Interviewer: The target is a reverse transcriptase zinc-binding domain-containing protein from Solanaceae, possibly just one domain of it.

Target sequence: MPWKCLMFGNAARPKAKFTVWLQMQNILLTADRLNKWGMMIDTKCSLCQKAKETRDHLFVECEYTKAVMHKLMSWTQNQSIVAGSWEQHVQEVIKRAKGKSKEAQLFKMLYSELVHYIWIERNRRIFEKTSIGWERIAKEIACVCCVRAPPRIVDIVQRYSF

Starting minibinder: DEHKELAKKAIKIFENVVEKYKDDPKFKEKIETIEVMIEIAKENPNDKKLVAILIMKIEPLIYEILDD

Predicted structure:
């Protein structure tokens, strides 16, 4: 499992790493799957309202998710992730998360918290009929990462202006 | 039977969390609830909707264990 590097040396919350673990193994029950399994559920993405919710849409193609990702990448002075497929997305995520640099350590924490926040917001919209905008989600992710940043990277995180 | 393979993977992952926390009395009731739901899912592998519902109900309990 080449994405297993996301699990080591990652300061993200345990629940965020767990969500990435499910995401990378393609076990998250997205709306397309719930519908195929017999549930009466709208398969349109609850975040962007523009396409069928699949794993690939939710995490790669969705404009809501891309806005959050772009804001976080801009905040940490990184290029946005550009991917045309799930496979390209995973390869880029692995590339940025790999190694022992401060940048890699920050990226894997940010990515894991992003995946979890997206999944929880999607759940909230479907099952609790409440929503928050992508700008607030991005701010909450940055805040969690600032609080959880280990000593090695805390100075990098404090240097960035969100 | 893509749904059966996915359900089997999900259940295995949930069982690993259960095993890690089963001796912590703080989570005794949550663990017991998850174990019952896992057993029902294993006993009804062809009932796609029931299995989906059970996985969806187990997931937030797992997050509560991992958050606490």
């Amino acid at each position: 499992m080449p994405w297993k590097c996301l699990m080591f040396g990652n300061a993200a919350r345990p629940k965020a790493k767990f969500t990435v673990w499910l995401q990378m193994q393609n076990i998250l029950l997205t709306a397309d799957r719930l519908n195929k399994w017999g549930m009466m559920i709208d398969t349109k993405c609850s975040l962007c309202q523009k396409a069928k919710e699949t794993r690939d849409h939710l995490f790669v193609e969705c404009e809501y998710t891309k806005a959050v990702m772009h804001k976080l990448m801009s905040w940490t002075q990184n290029q946005s992730i550009v991917a045309g497929s799930w496979e390209q997305h995973v390869q880029e995520v692995i590339k940025r998360a790999k190694g022992k640099s401060k940048e890699a350590q920050l990226f894997k924490m940010l990515y894991s918290e992003l995946v979890h926040y997206i999944w929880i917001e999607r759940n909230r919209r479907i099952f609790e009929k409440t929503s928050i905008g992508w700008e607030r989600i991005a701010k909450e992710i940055a805040c969690v990462c600032c609080v959880r940043a280990p000593p090695r990277i805390v100075d990098i995180v404090q240097r960035y202006s969100f | 039977d893509e749904h059966k393979e996915l359900a089997k993977k999900a259940i295995k992952i949930f069982e690993n969390v259960v095993e890690k926390y089963k001796d912590d009395p703080k989570f005794k009731e949550k663990i017991e609830t998850i174990e019952v739901m896992i057993e029902i899912a294993k006993e009804n592998p062809n009932d796609k909707k029931l299995v989906a519902i059970l996985i969806m109900k187990i997931e937030p309990l797992i997050y509560e264990i991992l958050d606490d």

What is the site like?

Designer: It is mostly helical and largely hydrophobic. The binder's first and third helices cover target F18, L22, I27 and W37, with charged K15 and R33 nearby. All structures and outcomes here come from computation, not measurement.

Interviewer: The first mutant combines E2→W, L6→Y and K48→W. Binder E2 has no stable partner, L6 lies against target I27, R33 and W37, and K48 meets W37.

Designer: It is strongly disfavored by the calculation. W2 reaches target K36 and W37, and Y6 hydrogen-bonds to I27's backbone, but W48 only grazes W37. Binder K49 loses its backbone hydrogen bond to W37, so the added bulk may crowd this patch.

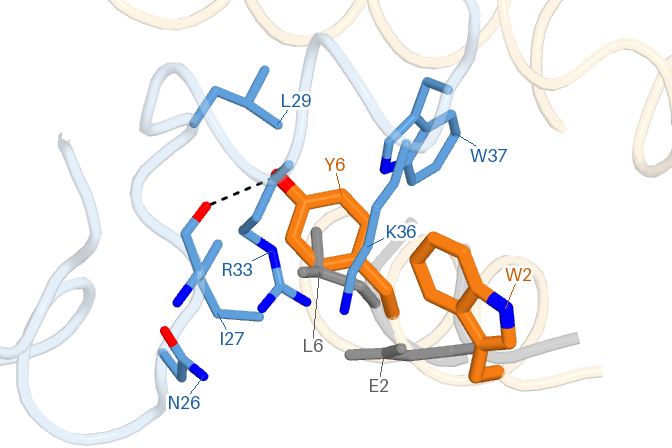
L6→Y and E2→W near target I27, R33 and W37, with old side chains gray, new ones orange and target residues blue. Each close-up shows one of several predicted models, with close polar atoms joined by dashes; the description keeps to bonds found in a majority of the models.

Interviewer: What about H3→F, F14→S and E59→R? H3 touches target W37, F14 touches F18, and E59 hydrogen-bonds to W119.

Designer: They are predicted to be tolerated, without gain. F3 keeps W37, S14 lets go of F18, and R59 reaches target L22 and I27's backbone. Gains and losses may cancel.

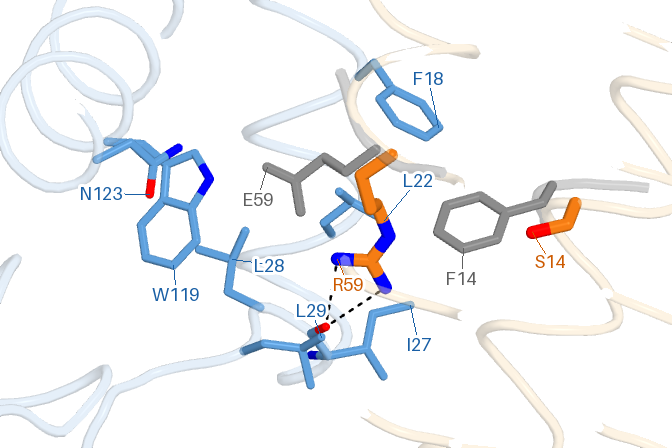
E59→R and F14→S near target F18, L22, I27 and W119.

Interviewer: And I13→V, where isoleucine nestles among target F18, W21 and L22?

Designer: The score is essentially unchanged. Valine keeps those partners, so the extra carbon seems dispensable.

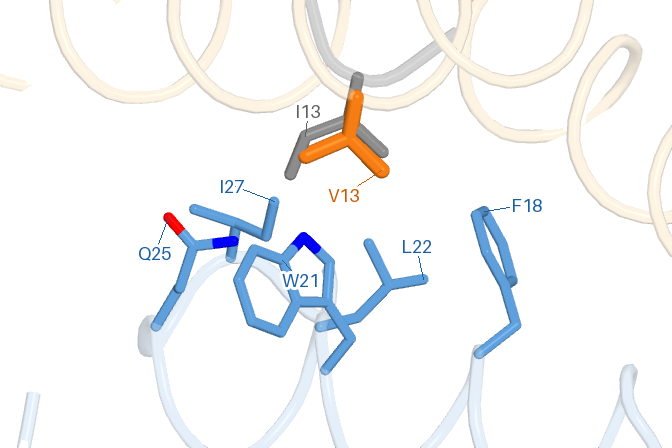
I13→V beside target F18, W21 and L22.

Interviewer: Take E59→M, replacing the glutamate bonded to target W119.

Designer: It outperforms in silico and becomes the incumbent. Methionine trades that hydrogen bond for contact with target F18 and L22, and a flexible nonpolar chain plausibly suits those oily neighbors.

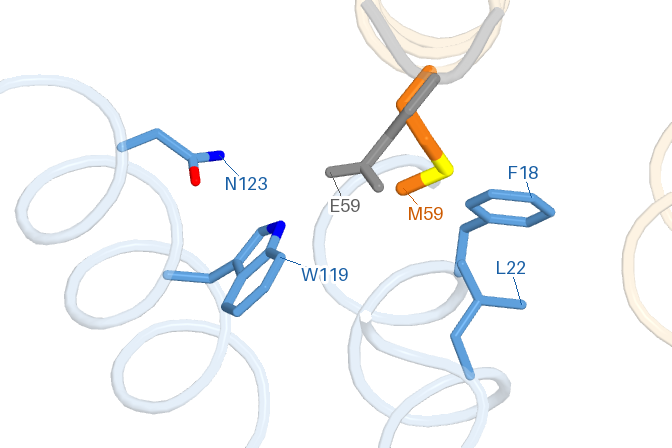
E59→M among target F18, L22 and W119.

Interviewer: Now L6→E, V51→A and M59→K. L6 covers target I27, R33 and W37, V51 skims W37, and M59 meets F18 and L22.

Designer: The set is predicted to be severely damaging. No reliable binding arrangement emerges, so contacts cannot explain it. Charging two hydrophobic contact positions together is a possible cause.

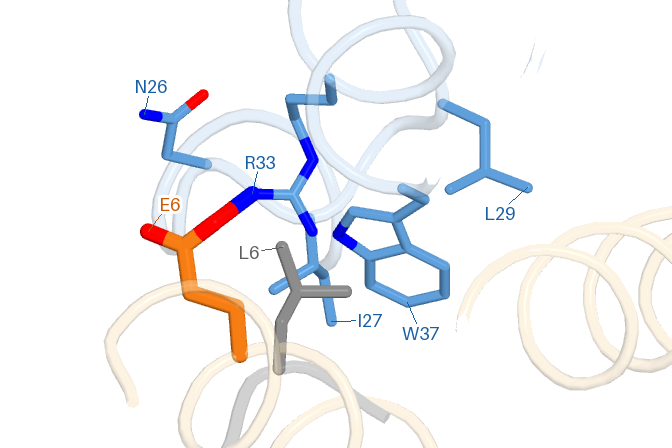
L6→E with target I27, R33 and W37.

Interviewer: How do E2→D, K9→E and M59→E fare? E2 brushes target R33, K9 rests on I27, and M59 on F18 and L22.

Designer: They are far inferior by the score. D2 has no lasting partner, E9 hardly reaches I27, and E59 bonds to W119 again. Reduced hydrophobic cover may contribute, but no edit is isolated.

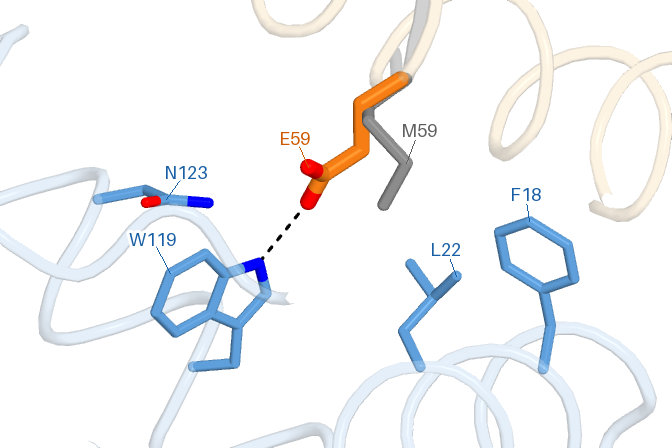
M59→E near target F18, L22 and W119.

Interviewer: Consider L6→V, I38→K and I40→E. L6 contacts target I27, R33 and W37, while the second helix's I38 and I40 have no steady target partners.

Designer: This mutant is favored by the calculation, and all three edits carry forward in the new incumbent. V6 keeps I27 and W37 but leaves R33, which forms a salt bridge with binder E2. Binder V17 and Y63 gain contact with target F18. K38 and E40 stay off the interface. Valine may fit better, or the charges may suit the binder's surface, so credit stays with the group.

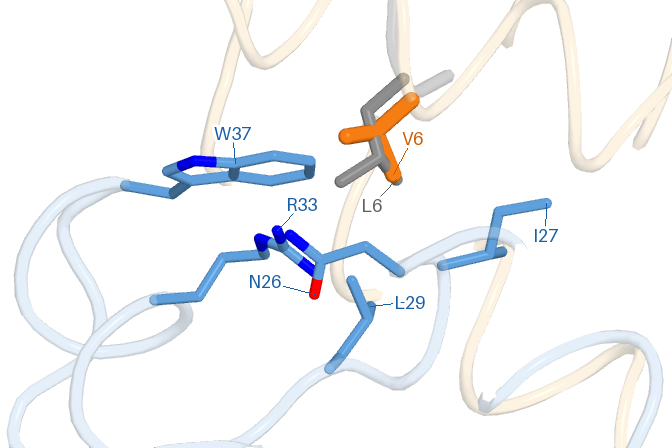
L6→V beside target I27, R33 and W37.

Interviewer: What does I13→V do in this background, with I13 still against target F18, W21 and L22?

Designer: It is predicted to be neutral and is not kept. Valine again reaches the same hydrophobic cluster.

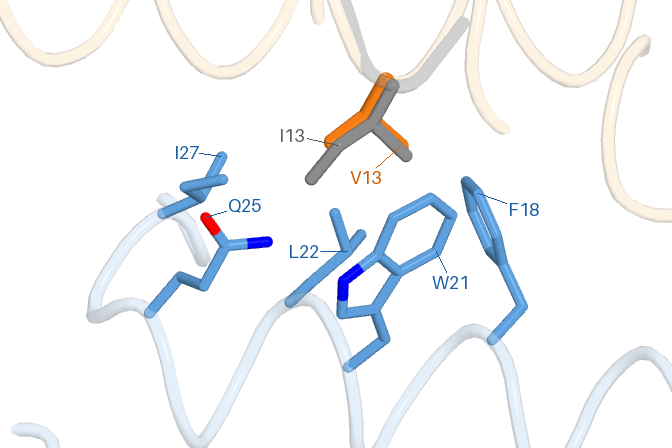
I13→V with target F18, W21 and L22.

Interviewer: And A10→S, where alanine just grazes target I27?

Designer: The calculation has no real preference. Serine is equally marginal, apparently giving its hydroxyl little to do.

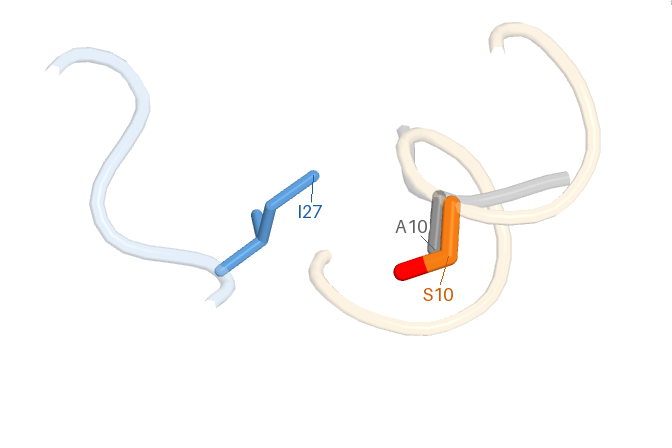
A10→S near target I27.

Interviewer: What about M59→E alone, replacing the methionine against target F18 and L22?

Designer: It is predicted to be tolerated, though the incumbent stays. Glutamate recovers the W119 hydrogen bond, which may compensate. Methionine's earlier advantage therefore seems to depend on background, and the contacts do not clearly say why.

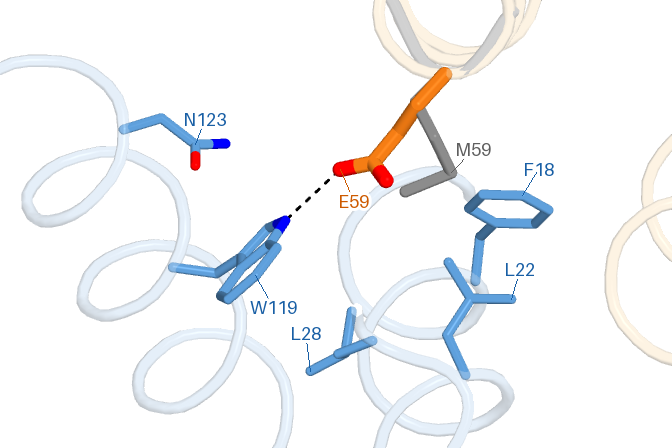
M59→E beside target F18, L22 and W119.

Interviewer: Next is K9→M, where lysine lies along target I27.

Designer: It performs about equally in silico. Methionine keeps that contact, suggesting the carbon chain matters more than the positive charge.

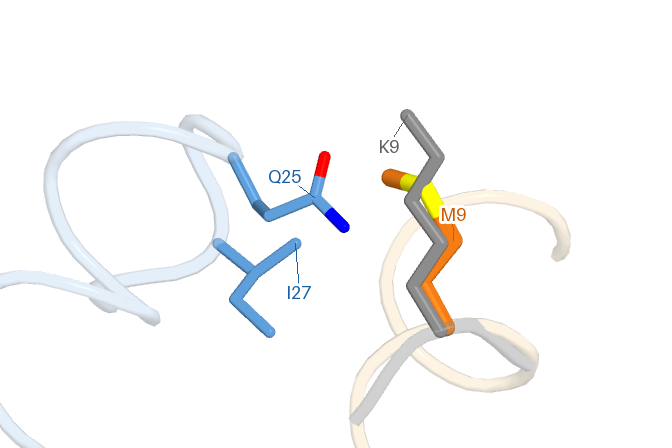
K9→M near target Q25 and I27.

Interviewer: Suppose K9→M comes with F27→L and K49→Q. K9 touches target I27, the binder's loop residue F27 has no regular target contact, and K49 bonds backbone to backbone with W37.

Designer: The mutant is level by the score. M9 adds target Q25, L27 stays clear, and Q49 hydrogen-bonds to G38's backbone while touching M39. One anchor may simply replace another.

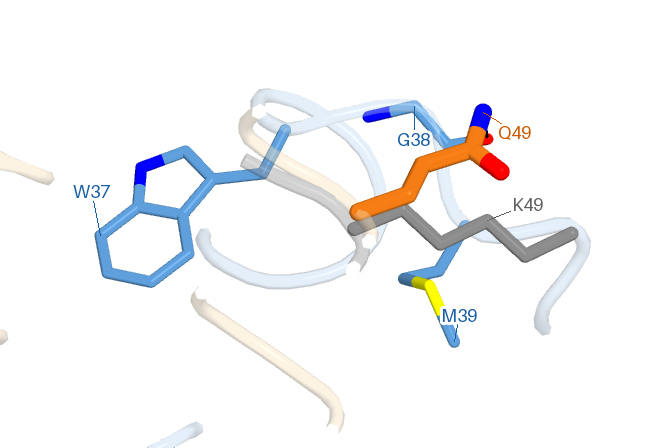
K49→Q beside target W37, G38 and M39.

Interviewer: What happens with K9→P, I13→M and I62→F? K9 meets target I27, I13 meets F18, W21 and L22, and I62 meets F18.

Designer: They are predicted to destabilize the complex greatly. Each keeps its partners, but binder F14 and V17 lose target F18. Proline lacks the backbone hydrogen a helix needs and may distort the first helix, or the phenylalanine may crowd F18.

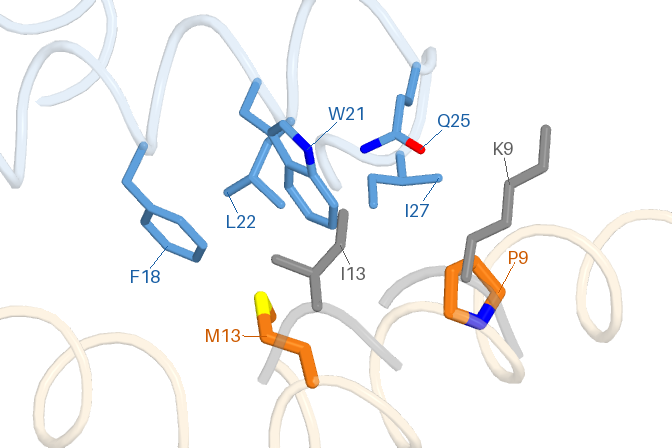
I13→M and K9→P near target F18, W21, L22 and I27.

Interviewer: And N16→A, at a position without a stable target contact?

Designer: It is neither favored nor disfavored by the calculation. Alanine only skims target W21, probably too lightly to matter.

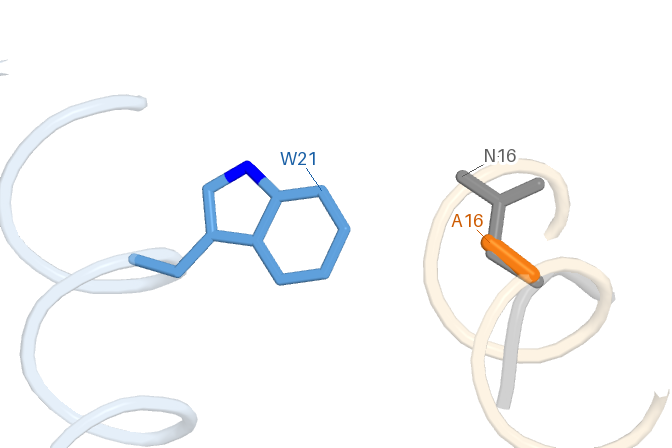
N16→A near target W21.

Interviewer: Take F14→N, M59→L and Y63→E. F14 touches target F18, and M59 touches F18 and L22. Y63 lies against K15, F18 and H116 and hydrogen-bonds to T19.

Designer: This mutant underperforms heavily in silico. N14 scarcely reaches F18, L59 keeps methionine's partners, and E63 retains only F18. Losing tyrosine's broad ring and hydroxyl is my main suspect, though it is not tested alone.

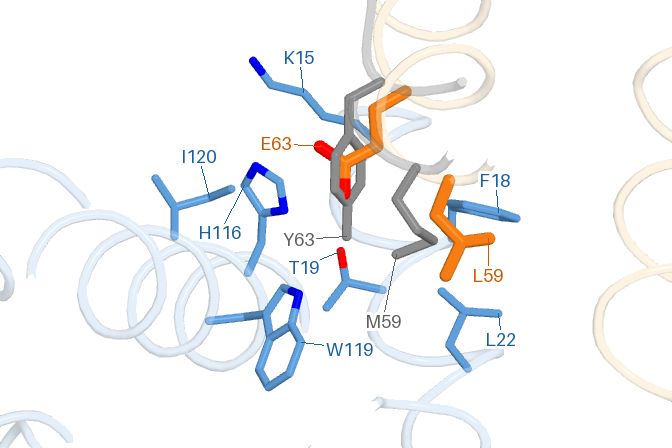
Y63→E and M59→L near target K15, F18, T19, L22 and H116.

Interviewer: What about E2→R, at the glutamate salt-bridged to target R33?

Designer: The reversal is predicted to be tolerated. Arginine finds no steady partner, so that bridge apparently contributes little.

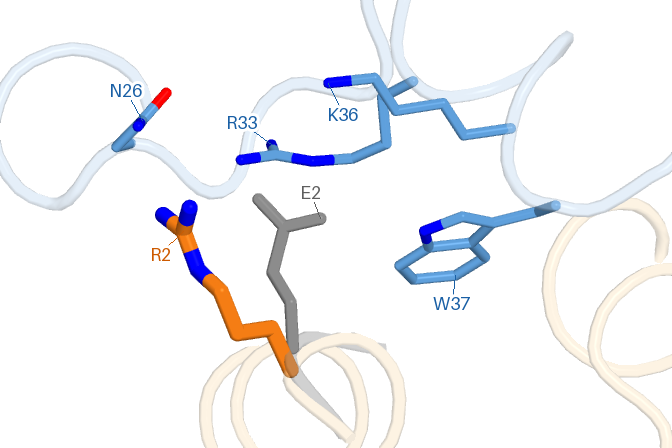
E2→R near target R33 and K36.

Interviewer: Now combine K9→M, K49→Q and M59→E. The old residues meet target I27, W37's backbone, and F18 with L22, respectively.

Designer: The score barely moves. M9 touches target Q25 and I27, Q49 engages G38 and M39, and E59 bonds to W119. Each seems a workable alternative.

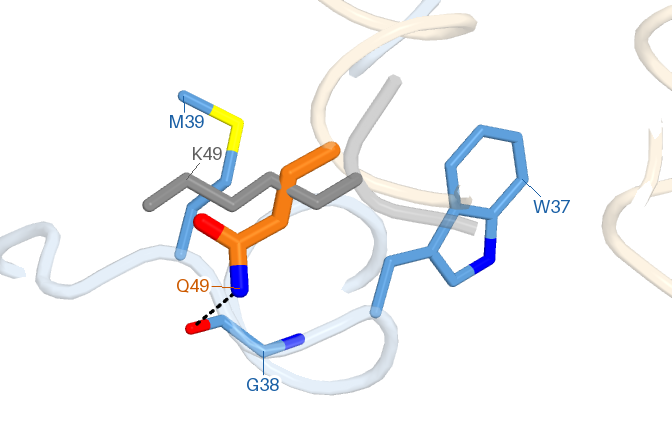
K49→Q with target W37, G38 and M39.

Interviewer: Which design comes out best overall?

Designer: The incumbent, carrying L6→V, I38→K, I40→E and E59→M. It is far superior to the start by the score, with a confidently predicted interface.

Its sequence: DEHKEVAKKAIKIFENVVEKYKDDPKFKEKIETIEVMKEEAKENPNDKKLVAILIMKIMPLIYEILDD

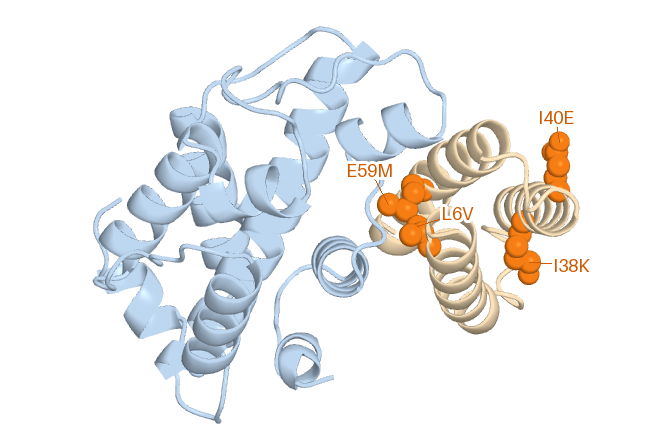
The whole final complex, with the target pale blue, the binder pale orange and side chains that differ from the start as orange spheres.

Interviewer: So what does this target want?

Designer: The predictions favor hydrophobic cover around target F18 and L22, supplied by binder I13, F14, V17, M59, I62 and L66. Valine also serves at 13, and methionine at 59 matches or beats glutamate, depending on background. The best design has compact, nonpolar V6 against target I27 and W37, and lysine or methionine at 9 suits I27.

It also retains binder Y63 bonded to target T19, D67 paired with K15, and M56 against L34, M39 and F127. Binder H3, K48 and A52 flank target W37, with a hydrogen bond to the target backbone from position 49.

The predictions discourage combinations that pile aromatics around target W37, charge binder positions 6 and 59 together, put acids at both 9 and 59, place proline in the first helix or remove Y63's ring. Each warning comes from grouped edits, so individual blame remains uncertain.